Designing a minibinder against a DUF1573 domain-containing protein from Bacteroides

Target sequence: MNDMNLNGPLLYSIFLWLFVSVTSCSHRTSQNQENNVFTAQVTFNDSIHDFGTFSSDNPTQKYIFFFMNRSNVPAVILNVTPSCRCISTEYTREVVLPGKSGKVEVTFDGTKSAVGYFDKSVQIRMNSPHTYTLNIKGHME

Starting binder: QSDEEKKQFKKEFKQFVKQFFEERQKQGDETPEEVEKHIEKFVKQFPEAKEYYKEVKEELKKEKQQ

Predicted complex (target, then binder):
Amino acid sequence: MNDMNLNGPLLYSIFLWLFVSVTSCSHRTSQNQENNVFTAQVTFNDSIHDFGTFSSDNPTQKYIFFFMNRSNVPAVILNVTPSCRCISTEYTREVVLPGKSGKVEVTFDGTKSAVGYFDKSVQIRMNSPHTYTLNIKGHME
Amino acid sequence: QSDEEKKQFKKEFKQFVKQFFEERQKQGDETPEEVEKHIEKFVKQFPEAKEYYKEVKEELKKEKQQ
Repeated sequence: MNDMNLNGPLLYSIFLWLFVSVTSCSHRTSQNQENNVFTAQVTFNDSIHDFGTFSSDNPTQKYIFFFMNRSNVPAVILNVTPSCRCISTEYTREVVLPGKSGKVEVTFDGTKSAVGYFDKSVQIRMNSPHTYTLNIKGHME
Repeated sequence: QSDEEKKQFKKEFKQFVKQFFEERQKQGDETPEEVEKHIEKFVKQFPEAKEYYKEVKEELKKEKQQ
């Protein structure tokens, strides 16, 4: 204790310890709080639907994607974004409790699309860092 | 720490409520009041968040009205 003008190694050790602590906290905890307090996890029963071949005389095709909340956190759909104006969606607006199911109904409007093969996607944002992607495909003739 | 964890939770909760509202408003098929109702139902599933919701809602109102 007699040498209050502590040597550089001791001061560097204290400084390094503080710096490492701050850096670790910043890298691990500052951004998205991955401890899952608000993060749900869902599973879709299927994520791809093929309408097969259908006539342009019957251009409207619908399919319902079901999902189940596999987490112990309530789930909610925040936003559903189709890749094409030829797609409209309806989805569960209510909270989906653990073990319960919700749905996303996808409607393909062939009057807003060219005849031929198509492969379109729908992006689903939930209270999750994972963005869910659904696909619909088919052949309109 | 416990107090630090509560502060971090409240901050993330506020960000989540803001995101929920903004994303649903972007869809354009719900009124602000309808979106708020869905947020309240979601928040009620989290006992600790329920306590903070009034405060968070007031804070978000101030941010929008400045």

All structures and outcomes here are computed predictions, and none has been confirmed by experiment.

1. The starting binder is the template, and the first variant changes Phe13 to Gln and Phe20 to His, both in helix 1. Predicted affinity decreases sharply. In the template, Phe13 rests against the target's Phe38, and Phe20 covers its Val76 and Leu78. The variant cannot be placed reliably on the target. Polar side chains probably suit these greasy surfaces poorly, though either substitution could be responsible.

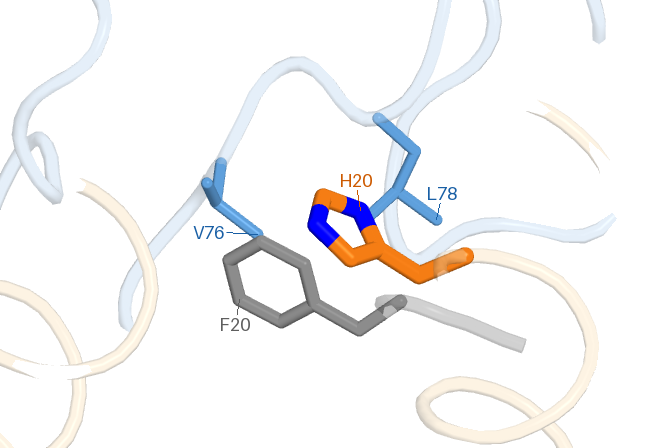
Phe20 to His beside the target's Val76 and Leu78, with the old side chain in gray, the new one in orange and target residues in blue. In every panel, a dashed line is a polar contact in that particular model; the text counts only contacts that most of the models share.

2. Gln8 to Lys and Gln19 to Asp, both in helix 1, are together predicted to be neutral. Position 8 makes no lasting contact with either side chain. Gln19 lies against the target's Leu78, whereas Asp19 only grazes its Arg125, so the Leu78 contact from this position looks dispensable. The template stays.

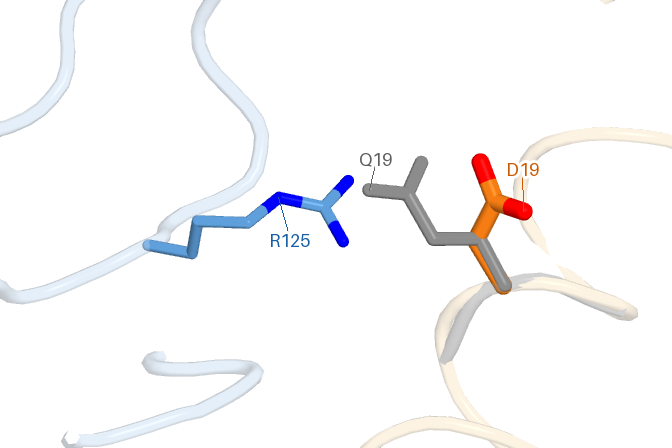
Gln19 to Asp near the target's Arg125, with the old binder laid onto the new pose.

3. With Gln19 to Tyr and Arg24 to Val in helix 1, the binder is far less likely to bind, by the model. Arg24 normally hydrogen bonds to the target's backbone at Ile77 and Arg93 and leans on Arg93. Valine has neither the reach nor the polar tip for this, and tyrosine adds bulk where Gln19 meets the target's Leu78. No dependable pose emerges to show which matters more.

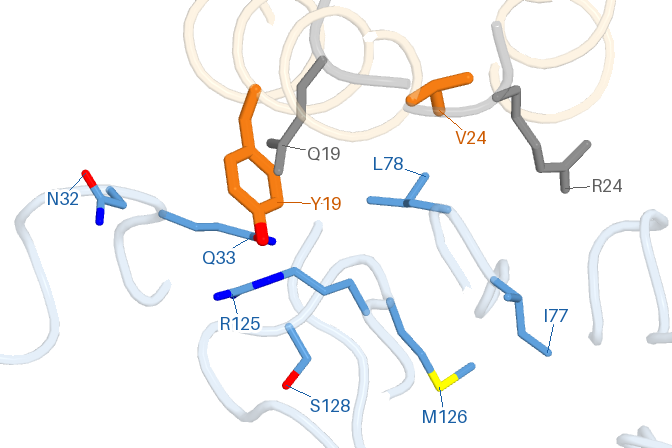
Arg24 to Val and Gln19 to Tyr, with target residues including Ile77, Leu78 and Arg125.

4. Glu12 to Ala, also in helix 1, combined with Gln19 to Ser is predicted to be deleterious. Like the glutamate, Ala12 only brushes the target's Phe38, while Ser19 gives up the contact with its Leu78. The binder's Phe46 gains a contact with the target's Val37, but the variant is not kept.

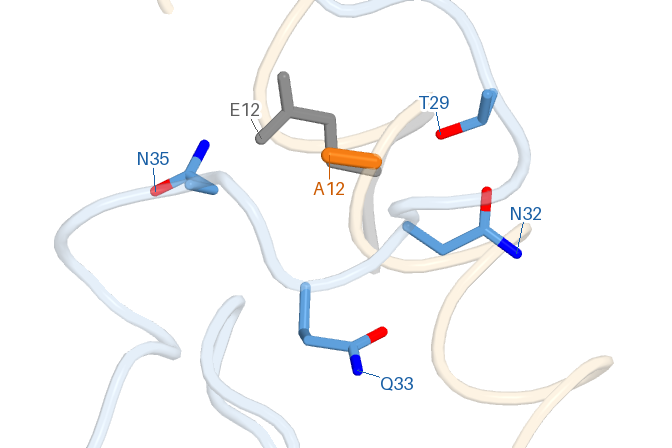
Glu12 to Ala, with the target's Thr29, Asn32, Gln33 and Asn35.

5. Glu12 to Ala on its own is predicted to diminish binding, so the previous result need not come from the serine. Ala12 now settles against the target's Phe38, which Glu12 hardly reaches. The contacts do not explain the loss, although the missing negative charge could play a part.

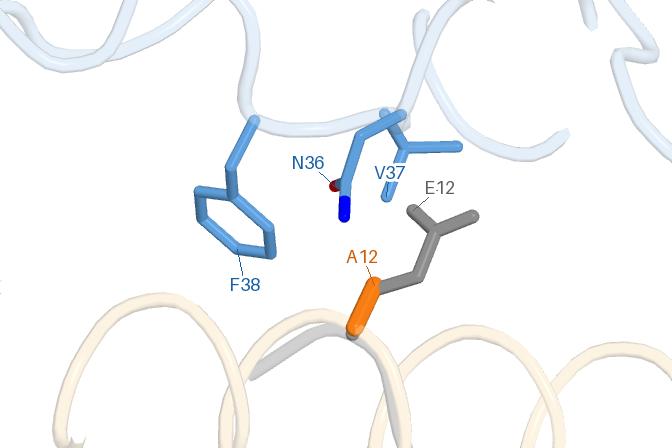
Glu12 to Ala near the target's Asn36, Val37 and Phe38, with the old binder laid onto the new pose.

6. Pairing Glu12 to Gln with Gln27 to Tyr, near the end of helix 1, is predicted to be harmful. Gln12 meets the target's Asn36. Gln27 hydrogen bonds to the target's Asn79, Tyr91 and Val80 backbone, whereas Tyr27 merely rests on Asn79. The binder's Asp29 also loses its salt bridge to the target's Arg93. A rigid ring may be a poor replacement for a flexible amide, but the two substitutions cannot be judged separately.

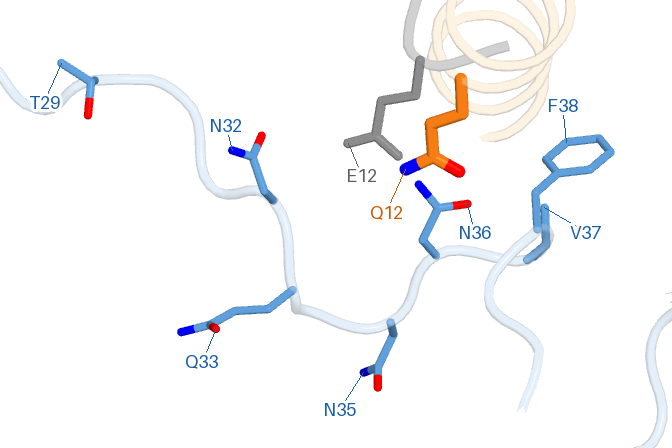
Glu12 to Gln, with target residues including Asn36, Val37 and Phe38.

7. Phe20 to Leu and Arg24 to Ser, a turn apart in helix 1, bring a large decrease in predicted affinity. The model finds no convincing arrangement for the complex. Leucine is hydrophobic but offers less surface to cover the target's Val76 and Leu78, and serine is probably too short for the backbone bonds Arg24 makes to its Ile77 and Arg93. Either loss, or both, could account for the result.

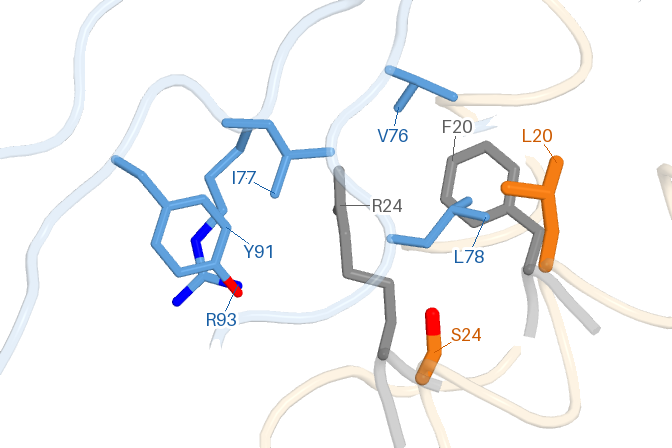
Arg24 to Ser and Phe20 to Leu, with the target's Val76, Ile77, Leu78, Tyr91 and Arg93.

8. Glu12 to Asn makes the binder less likely to bind, by the model. Asn12 sits more closely on the target's Phe38, but the pose shifts. The binder's Glu23 loses its backbone hydrogen bond to the target's Asn79, and Phe42 in helix 2 leaves the target's Val76 and Asn127, while the binder's Phe16 picks up Val76. A local gain seems to come at a price elsewhere.

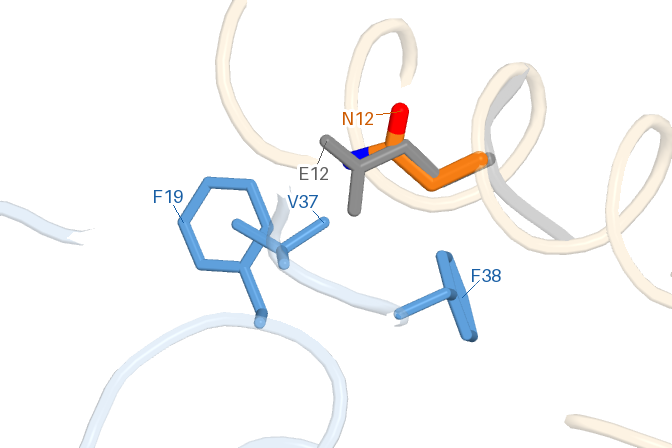
Glu12 to Asn near the target's Val37 and Phe38, with the old binder laid onto the new pose.

9. The combination of Glu12 to Gln and Gln27 to His is predicted to be deleterious. Gln12 contacts the target's Asn36 and Phe38, but His27 only skims its Asn79 and makes none of the hydrogen bonds of Gln27. Histidine can donate and accept such bonds, so its geometry may be the obstacle. The lost charge at position 12 could also contribute.

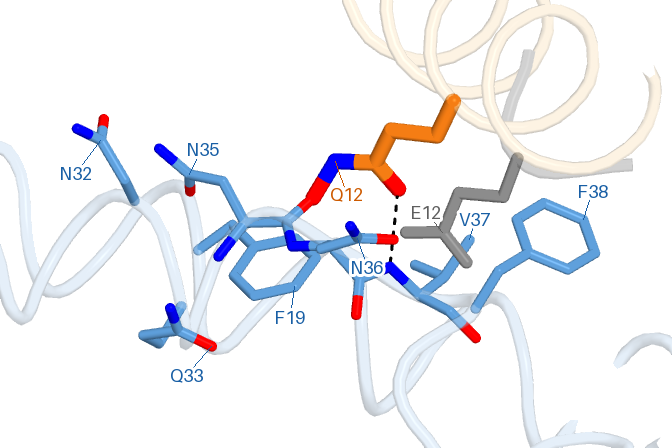
Glu12 to Gln, with target residues including Asn35, Asn36 and Phe38.

10. Predicted affinity decreases with Asp29 to Gly, in the loop after helix 1. Asp29 forms a salt bridge with the target's Arg93, and glycine has no steady contact at all. The backbone hydrogen bond from the binder's Glu23 to the target's Asn79 disappears too. The charge pair probably helps hold this end of the binder, and glycine may also loosen the loop.

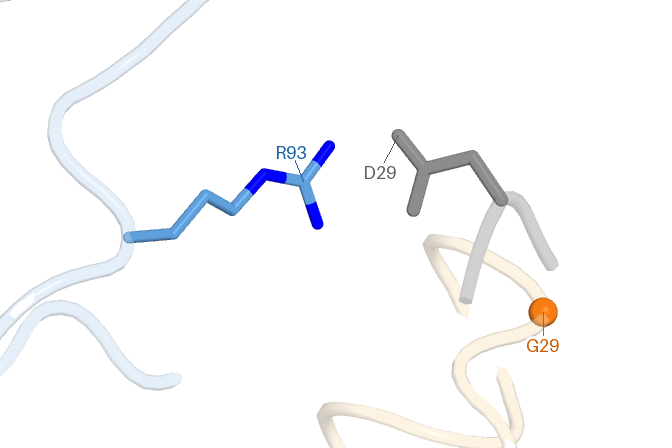
Asp29 to Gly beside the target's Arg93.

11. Gln19 to Asp alone is predicted to be harmless, with no clear benefit. The residue trades its contact with the target's Leu78 for a salt bridge to Arg125, and the binder's Glu23 also nestles against that arginine. The trade may simply be even, as exposed salt bridges compete with water. The template keeps Gln19.

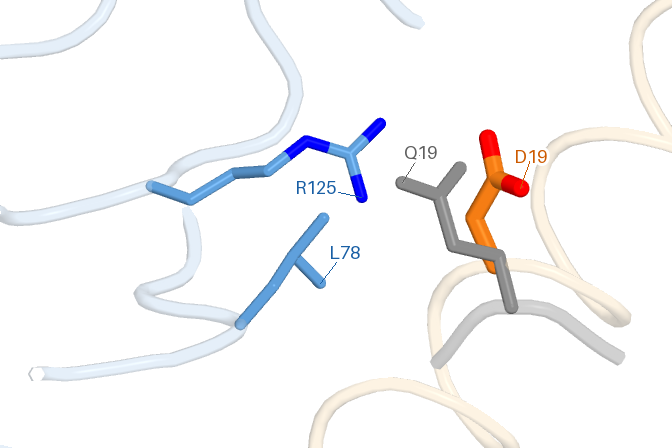
Gln19 to Asp, with the target's Leu78 and Arg125.

12. Glu12 to Ile together with Phe46 to Leu, just past helix 2, is predicted to diminish binding. Ile12 lies on the target's Phe38. Leu46 keeps the phenylalanine's contacts with the target's Phe38 and Pro74 but misses Val73. Farther away, the binder's Gln27 loses its hydrogen bond to the target's Tyr91. The smaller side chain at 46 may fill this patch less well, though position 12 has again lost its charge.

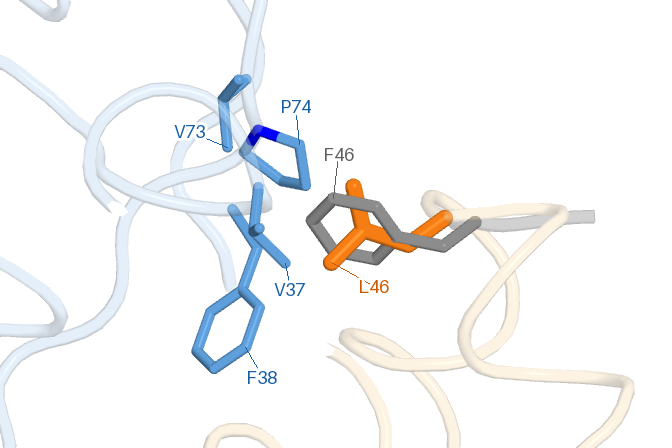
Phe46 to Leu, with the target's Val37, Phe38, Val73 and Pro74.

13. Arg24 to Lys with Asp29 to Gly is predicted to be harmful. Lys24 keeps the hydrogen bond to the target's Ile77 backbone but lets go of its Arg93, and Gly29 makes only a glancing contact in place of the salt bridge. The backbone of the binder's Gly28 gains a hydrogen bond to Arg93. Because Gly29 is unfavorable by itself, the lysine's effect remains unclear.

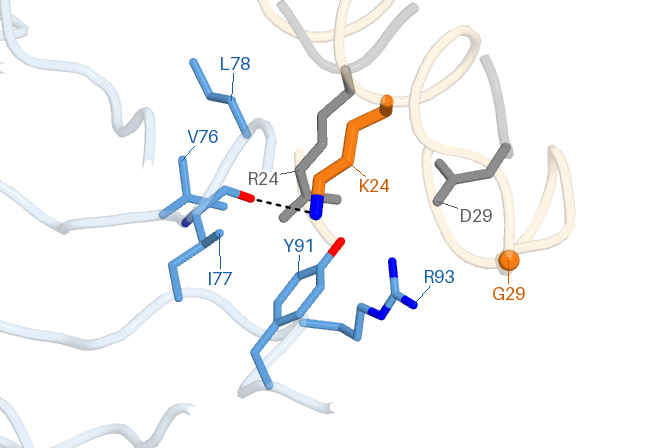
Arg24 to Lys and Asp29 to Gly, with target residues including Ile77, Tyr91 and Arg93.

14. Glu12 to Asp with Gln45 to Met, in helix 2, is predicted to boost binding. Asp12 retains the negative charge and fits against the target's Asn36 and Phe38. Met45 touches the target's Pro74 and Leu97 just as glutamine does, but its nonpolar side chain plausibly suits them better. The binder's Phe46 slips off the target's Val73. Neither substitution can be credited alone, and both enter the new template.

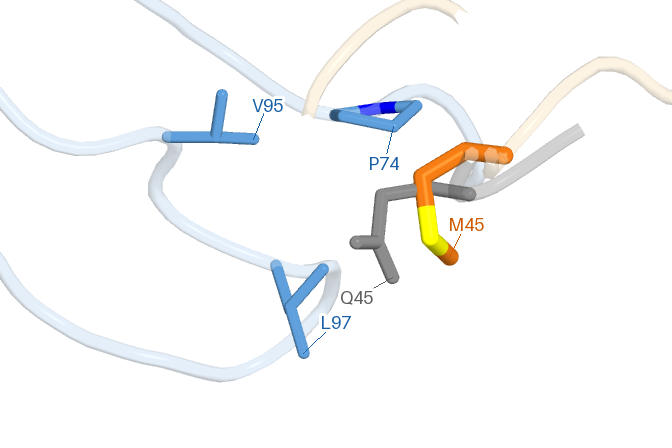
Gln45 to Met, with the target's Pro74, Val95 and Leu97.

15. On this template, Phe13 to Leu in helix 1 is predicted to be beneficial. Both side chains rest on the target's Phe38, so the contacts offer no obvious reason. Leucine may fit more comfortably beside that ring while keeping the contact hydrophobic. Leu13 joins Asp12 and Met45 in the template.

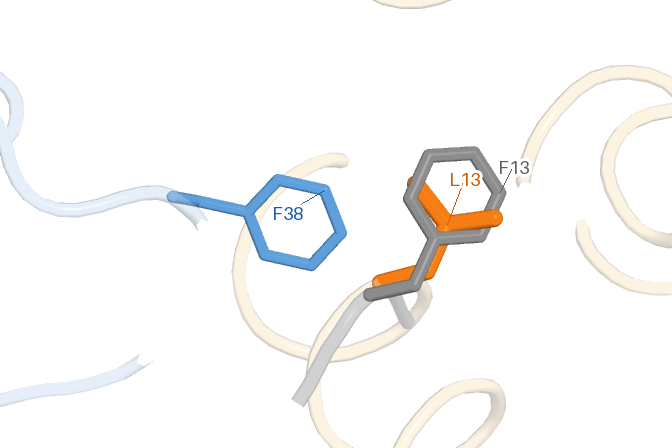
Phe13 to Leu beside the target's Phe38.

16. Gln15 to Glu and Gln19 to Asp, both in helix 1, leave predicted affinity about the same. Position 15 has no steady contact before or after. Asp19 again exchanges the target's Leu78 for a salt bridge with its Arg125, and again there is no apparent net gain. Neither substitution is carried forward.

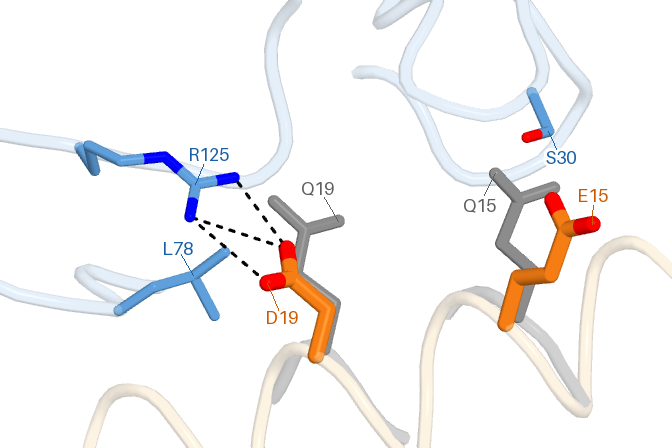
Gln19 to Asp and Gln15 to Glu, with the target's Ser30, Leu78 and Arg125.

17. Leu13 to Ile is predicted to be deleterious. Isoleucine still contacts the target's Phe38, and the binder's Met45 even gains a contact with the target's Val95. Shape is a plausible cause: isoleucine is the same size as leucine but branches next to the backbone, which suits a helix less well and may alter its fit against the ring. Leu13 stays.

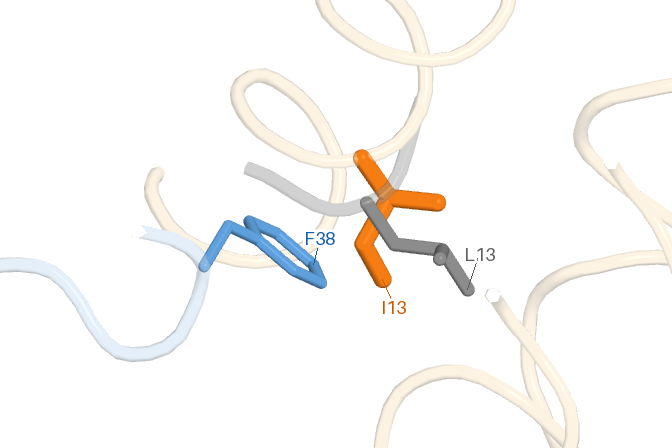
Leu13 to Ile beside the target's Phe38.

The best design overall is variant 15, which carries Glu12 to Asp, Phe13 to Leu and Gln45 to Met. Its interface is modelled with confidence, and its predicted binding is far better than that of the starting binder.

Final binder: QSDEEKKQFKKDLKQFVKQFFEERQKQGDETPEEVEKHIEKFVKMFPEAKEYYKEVKEELKKEKQQ

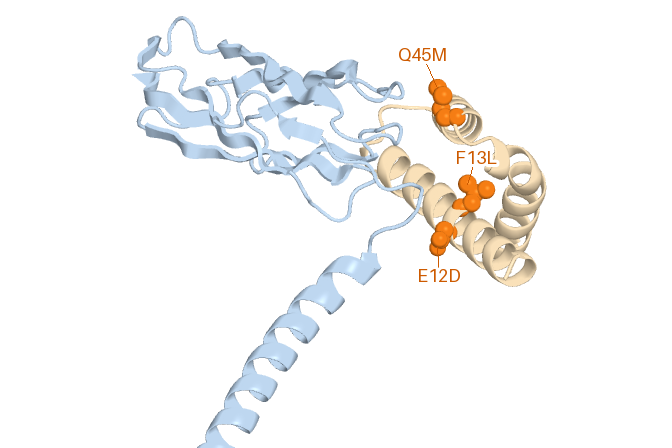
The whole final complex, with the target in pale blue, the binder in pale orange and the side chains that differ from the start as orange spheres.

The predictions favor a binder that covers this target's exposed hydrophobic residues. The binder's Phe9, Leu13, Phe16 and Phe46 gather around the target's Phe38, and leucine at 13 is preferred to phenylalanine or isoleucine. The binder's Phe20 covers the target's Val76 and Leu78, Phe42 spans its Pro74, Val76, Val95 and Asn127, and Met45 meets its Pro74 and Leu97. At binder position 12, an acidic side chain appears best, since every variant with an uncharged residue there has lower predicted affinity. Asp12 and Met45 are supported only as a pair.

The polar part of the site appears to want hydrogen bonds and complementary charge. The binder's Arg24 bonds to the target backbone at Ile77 and Arg93, while Glu23 and Gln27 engage the target's Asn79, Val80 and Tyr91 between them. The binder's Asp29 and Glu30 form salt bridges with the target's Arg93, and His38 lies against that arginine. Binder position 19 accepts glutamine or aspartate, with no predicted reward for the added salt bridge.

The predictions argue against glycine at 29 and against removing the charge at 12. They also suggest avoiding a polar residue at 13, rings at 27, and replacements for Phe20, Arg24 or Phe46, although these were tested only alongside other substitutions. The largest predicted losses all involve a change to Phe20 or Arg24, which makes those the residues to preserve first.